Engineer: The target is large ribosomal subunit protein mL53 from Dictyosteliales.

Target sequence: MSVNILATLQSLTFRFCTLGTNTKSLRSVIPLATNKRVVDNAPQCQVKYEFLQDPKEEPIIIVKYSDGQEQSIKTKNLHLDGIVDIIQSTKQAIRVEEIKKMHSPETTLQEILQPVTKKKDTGAKANKK

Starting antibody Fv, numbered sequentially along each chain: VH: DVQLKQSGPGLVQPSQSLSITCTVSGFSLSGYSVHWVRQSPGKGLEWLGVINPLDIKLYNAAFISRLTISKDNSKSQVFFKMNSLQANDTGIYYCGRGVLGFSIEYWGQGTSVTVSS VL: DIQMTQTTSSLSASLGDRVTISCRASQDIDDELNWYQQKPDGTVKLLIYYTSYLASGVPSRFSGSGSGTDYSLTISNLEQEDIATYFCQQIYMLPFTFGGGTKLEIK

Computed backbone of the complex, before any changes:
């Protein structure tokens, strides 16, 4: 079972109590995120673990996307397929917004008016592909 | 058993709206996404959109101006509404439950839609 | 949009044959490719996801392979129930486009 779940992410954090009884859905994502091929295809994505001491705390997956957006996904009432769809759907939404900015008159004006301050030709042009 | 049952009108006049209800059983809409796909004689299969457990919606850009997908988790229903139908919108419209990575494992029976002029 | 091309629109083969159906993407889709079977009655079934993984309940005579832009579905030991149209779909980038389909007939 495989999917490129780490592709384009800055980080993926699993926050849960190892003794919690509500962690099954979160734990089902871990093999996808530690698969050698998936990890090798996303070497810049950090996979992190935050172990909680209180078993009553909700298990959360924290995703940091390519544009810096951060999402906290409460996994208690989700299934693996739903969690994956949320993450992959958010990647697609970010891609759509990046494409719109590249073709927007306001984006074009911003490119002309912004100083070359180290920032950012890389993001806009890379996303065109 | 996972099932998706579709309802809605089969004959639509030009410029009118199409509404299809997909009623699901055997799973919760709070845990799974539902996709919409159509099949037409001229264009084959076309992916139209998806609604996920957090109500995030993605649409095919060609349809986004006239397509709305929504759901009611308590009724186990997903709603498809497409406005301004034309003859080339004739085809079979399917809902389906998403499985890992945007794959559609369980499909509804399809709703045959004819746009007559 | 990524175009998915199935150059063979119709294919005829005998029972027991090995059949290969091809699908080409207009750009690299990083193995994010599905195969679907549509029976003559319109029923659609997922066969293969992520290039090579069999969906639940799919017979082992079906297999998928490929990478980059070139993908294929192979049916070994063709059976009567395999009369259908086969579609590839990329799920790499919106919109998740399908190939035009390959109709398989048994002579």

Analyst: Every structure and binding outcome here is a computed prediction, not a measurement.

Engineer: State how VH L58Y alters the interaction with the target.

Analyst: The predicted interaction is greatly diminished. In CDR-H2, L58 rests against S89 and Q92 on the target's helix. With tyrosine, no reliable pose emerges, so the starting design remains the template. The longer, rigid ring may not fit where leucine does.

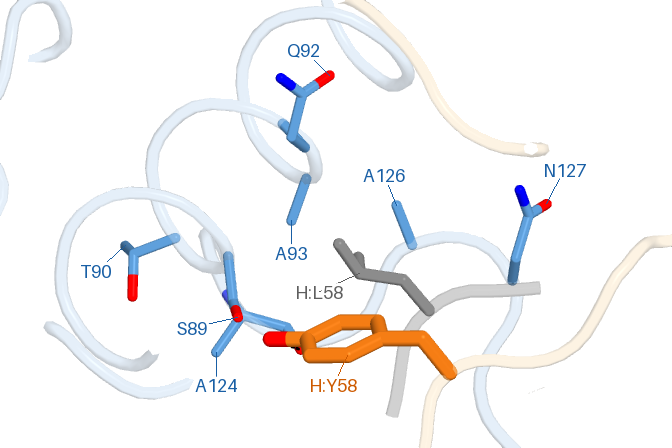
VH L58Y near target S89, Q92 and A93, with the old side chain gray, the new one orange and target residues blue. Dashes in these pictures mark polar contacts in a single prediction; the text goes by what most predictions agree on, which may be fewer bonds.

Engineer: Does a design with VH N52L, VL Y53Q and VL Y92E bind less well than the template?

Analyst: Yes, far less well in the prediction. In the template, VH N52 grazes target D85, I86 and S89, VL Y53 lies against target M1 and S2, and the VL Y92 backbone hydrogen-bonds to target Q92. The new design has no dependable placement, and the blame can't be divided among its mutations.

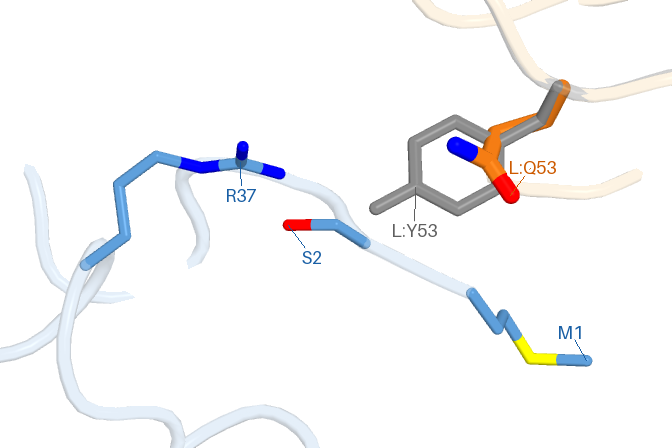
VL Y53Q, overlaid on the template's pose, with target M1, S2 and R37.

Engineer: Tell me whether VL Y92N gains or loses affinity.

Analyst: Neither; predicted affinity is about the same, and the template stays. This CDR-L3 position reaches target Q92 through its backbone, which may be why the ring is dispensable. Asparagine keeps that hydrogen bond and adds a backbone bond to target R95. Meanwhile, hydrogen bonds from VL D30, E32 and Y50 to target N4 disappear, perhaps offsetting the gain.

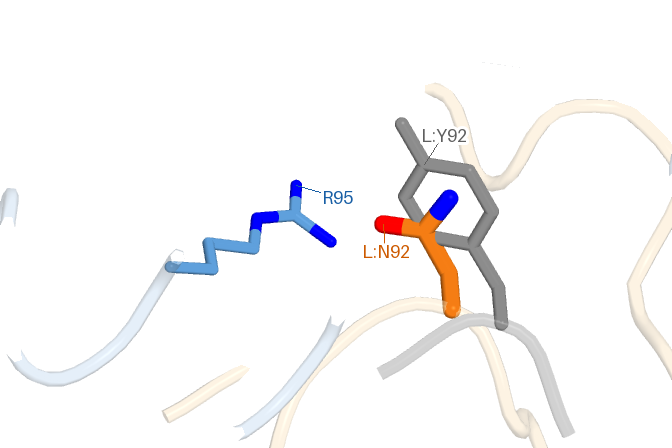
VL Y92N beside target R95.

Engineer: With VH G101E, would you call the result a stronger or weaker binder?

Analyst: Much weaker, as modelled. G101 in CDR-H3 only brushes target V3 and V84, and the glutamate design finds no convincing pose. There may be little room for a side chain here, and an acid would sit near target D85. Glycine's flexibility could also matter to the loop.

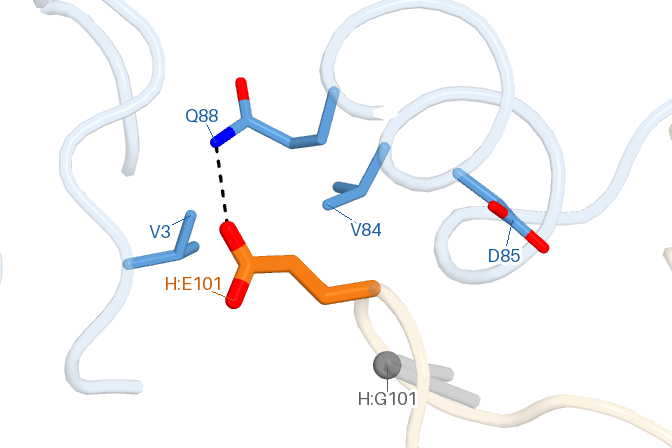
VH G101E with target V3, V84, D85 and Q88.

Engineer: How's binding affected by VH S33D?

Analyst: Very negatively, the prediction says. S33 in CDR-H1 sits against target D85 and hydrogen-bonds to it, while the aspartate design has no trustworthy pose. Replacing a hydroxyl donor with a carboxylate probably turns an attraction into repulsion between two acids.

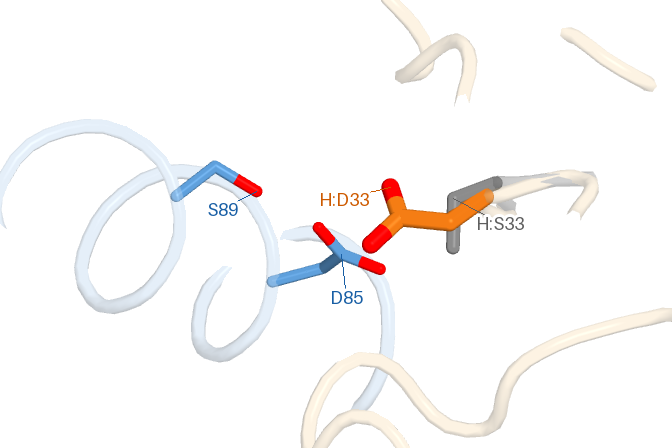
VH S33D, overlaid on the template's pose, with target D85 and S89.

Engineer: State how VH L100W, VH F102Y and VL E32L together alter the interaction.

Analyst: It is expected to be sharply diminished. VH L100 nestles against target M1, L80 and V84, with its backbone bonded to target D81. VH F102 covers target Q88, S89 and Q92, and VL E32 hydrogen-bonds to target N4. No credible complex emerges after the changes. Crowding from the larger CDR-H3 side chains is plausible, but no mutation is isolated.

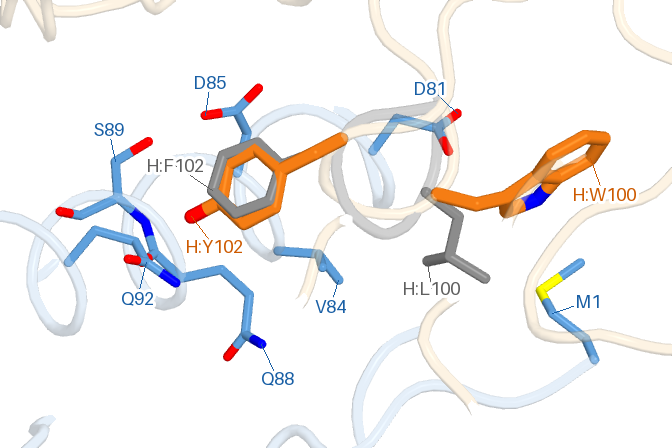
VH L100W and F102Y, overlaid on the template's pose, with target M1, V84, Q88, S89 and Q92.

Engineer: Does VL E32Y bind less well than the template?

Analyst: Yes, it is predicted to bind less well. This CDR-L1 position trades its hydrogen bond to target N4 for one to target N127, near the C-terminus. The pose shifts, VL Y92 meets target K125, and VL D30 and Y50 also lose their bonds to N4. The new tail contacts seem a poor exchange, though losing the N4 bonds can't be the whole explanation, since VL Y92N tolerates that.

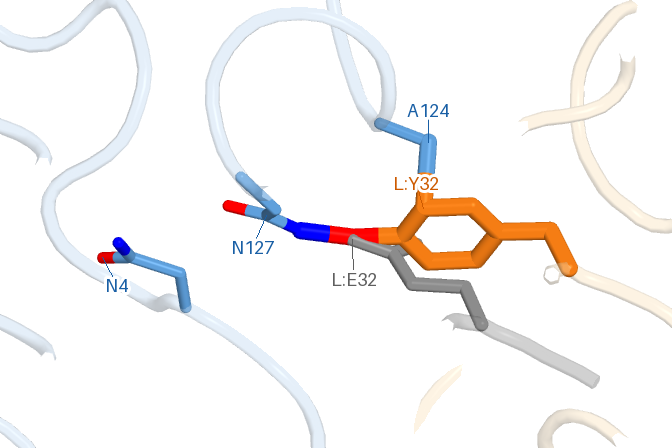
VL E32Y with target N4, A124 and N127.

Engineer: Tell me whether VH V99H gains or loses affinity.

Analyst: It gains predicted affinity and becomes the template. Valine in CDR-H3 merely leans on target D81, whereas histidine hydrogen-bonds to it. A donor likely suits that carboxylate better than a hydrocarbon does. VH Y32 also picks up a hydrogen bond to target H79.

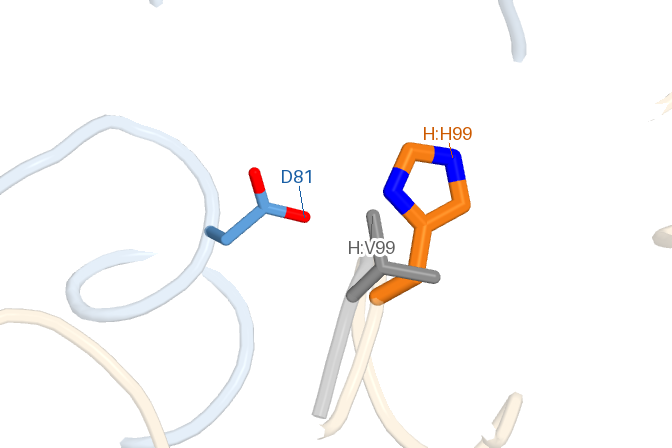
VH V99H beside target D81.

Engineer: If VH G98S, G101W and F102L are added, is the binder stronger or weaker?

Analyst: Far weaker, by the prediction, with no settled pose. In the template, G98 just reaches target D81, G101 skims target V84 and D85, and F102 spans target Q88, S89 and Q92. Tryptophan at 101 fits the suspicion that space is tight there, but the other two mutations could also contribute.

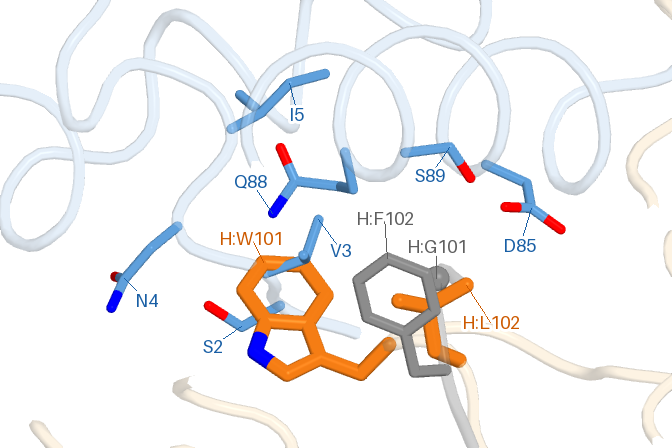
VH G101W and F102L, overlaid on the template's pose, with target V3, D85, Q88 and S89.

Engineer: How's binding affected by VL Y50R?

Analyst: It isn't, really, as computed, so the template keeps tyrosine. Y50 in CDR-L2 lies along target S2, V3 and N4 and hydrogen-bonds to N4. Arginine still contacts S2 and V3 but bonds to the S2 backbone instead. VL D30 loses a bond to N4, and VH E105 comes near the like-charged target D81. Either long side chain seems able to serve the target's N-terminus.

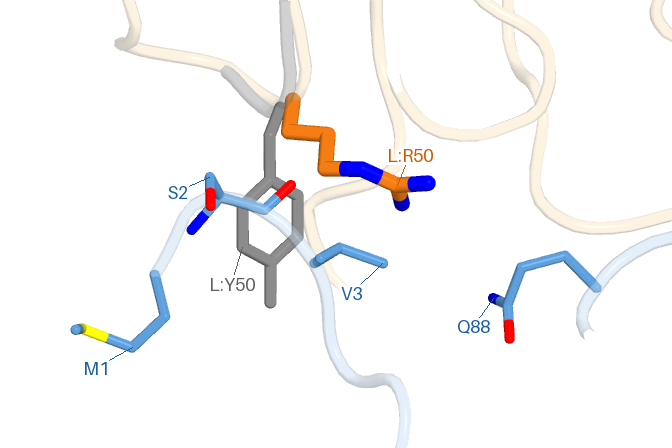
VL Y50R, with the template overlaid on the new pose, near target M1, S2 and V3.

Engineer: State how VH G31Q alters the interaction.

Analyst: The modelled interaction is enhanced, and this design is the new template. Glycine in CDR-H1 offers a backbone hydrogen bond to target G82. Glutamine keeps it, settles against target L78 and H79, and hydrogen-bonds to the backbone of target N77 and H79. Its long amide seems well matched to that loop's exposed main chain. The VH G101 backbone also gains a bond to target D85, while VH Y32 lets go of H79 and VH S33 packs less against D85.

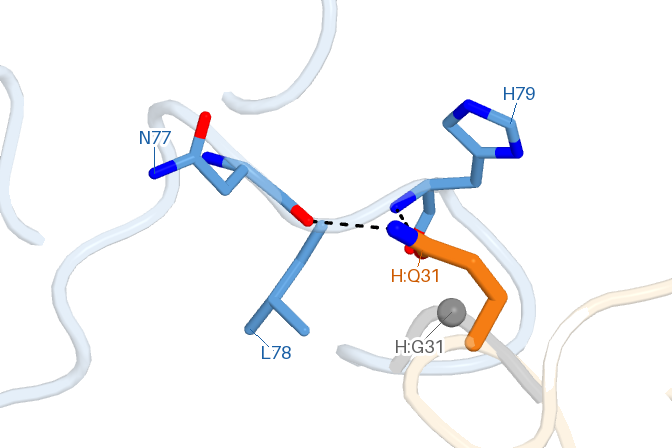
VH G31Q with target N77, L78 and H79.

Engineer: Does VL L94P bind less well than the template?

Analyst: Yes, predicted binding is weaker, so leucine stays. Both residues touch target Q92, so the contacts don't explain the loss. Proline might constrain CDR-L3 unfavorably, especially next to VL P95.

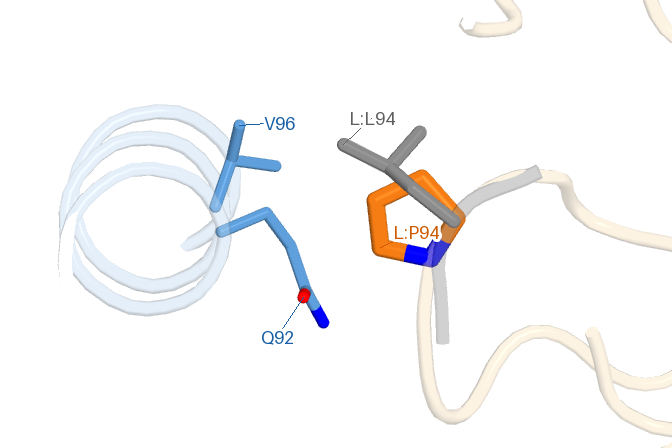
VL L94P with target Q92 and V96.

Engineer: Tell me whether VH I56L with VL D31Y and VL Y53N gains or loses affinity.

Analyst: It gains affinity in the prediction and takes over as the template. VH I56 hardly reaches target S89 and T90, while leucine sits against target S89 and A93. VL D31 has no lasting contact, but tyrosine lies against target R37, a familiar pairing of ring and arginine. VL Y53N gives up packing on target M1 and S2 and only grazes M1. The pose shifts, and VH N52 closes onto S89. The added packing may outweigh the loss, but the credit belongs to the set.

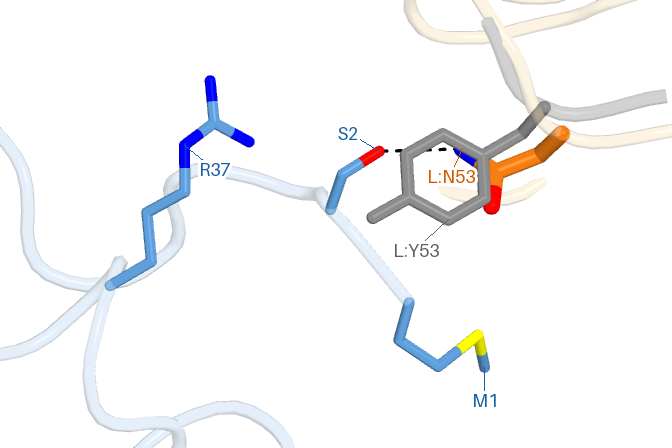
VL Y53N with target M1, S2 and R37.

Engineer: Would VH Y32D, VH N52L and VL Y92R make a stronger or weaker binder?

Analyst: A much weaker one is predicted, with no reliable placement. In the template, VH Y32 contacts target D81, VH N52 contacts target S89, and the VL Y92 backbone bonds to target Q92. Aspartate could repel D81, and arginine could repel target R95. N52L appears in two designs that fare badly, but never alone, so the cause stays open.

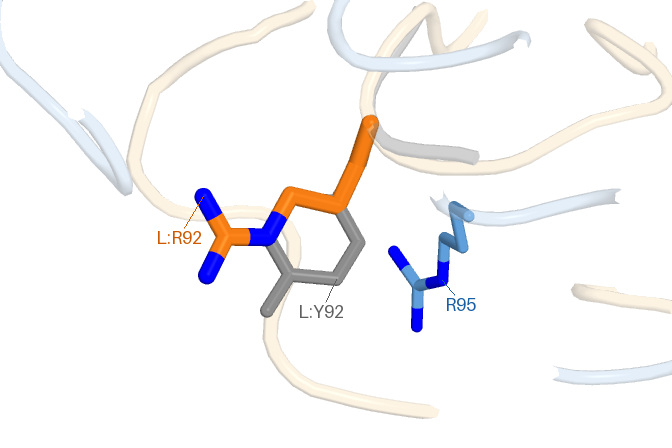
VL Y92R, overlaid on the template's pose, beside target R95.

Engineer: Which design is best overall?

Analyst: The one carrying VH G31Q, I56L and V99H with VL D31Y and Y53N. It is predicted to bind far better than the start, with a confidently modelled interface.

Final sequences: VH: DVQLKQSGPGLVQPSQSLSITCTVSGFSLSQYSVHWVRQSPGKGLEWLGVINPLDLKLYNAAFISRLTISKDNSKSQVFFKMNSLQANDTGIYYCGRGHLGFSIEYWGQGTSVTVSS VL: DIQMTQTTSSLSASLGDRVTISCRASQDIDYELNWYQQKPDGTVKLLIYYTSNLASGVPSRFSGSGSGTDYSLTISNLEQEDIATYFCQQIYMLPFTFGGGTKLEIK

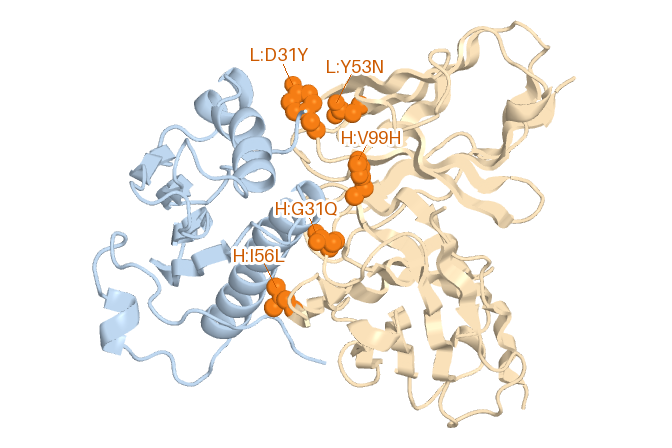
The final complex, with the target pale blue, the binder pale orange and side chains that differ from the start as orange spheres.

Engineer: What does this target want from a binder?

Analyst: The predictions favor a grip on the target's helical stretch from L80 to R95. Its acids, D81 and D85, suit hydrogen-bond donors, namely VH H99 and S33, plus the backbone at VH 100 and 101. The preceding target loop, N77 to H79, suits a long amide at VH 31.

Nonpolar side chains cover the helix: VH P53 and L54 at target I86, VH L100 at target L80 and V84, and VH L56, L58 and F102 with VL L94 and F96 across target Q88 to A93. At the edge, the best design sets VL Y31 against target R37, though that mutation is never assessed alone. VL 50 tolerates arginine, and VL 92 tolerates asparagine.

The predictions favor keeping glycine at VH 101 and avoiding an acid at VH 33, tyrosine at VH 58 or VL 32, and proline at VL 94.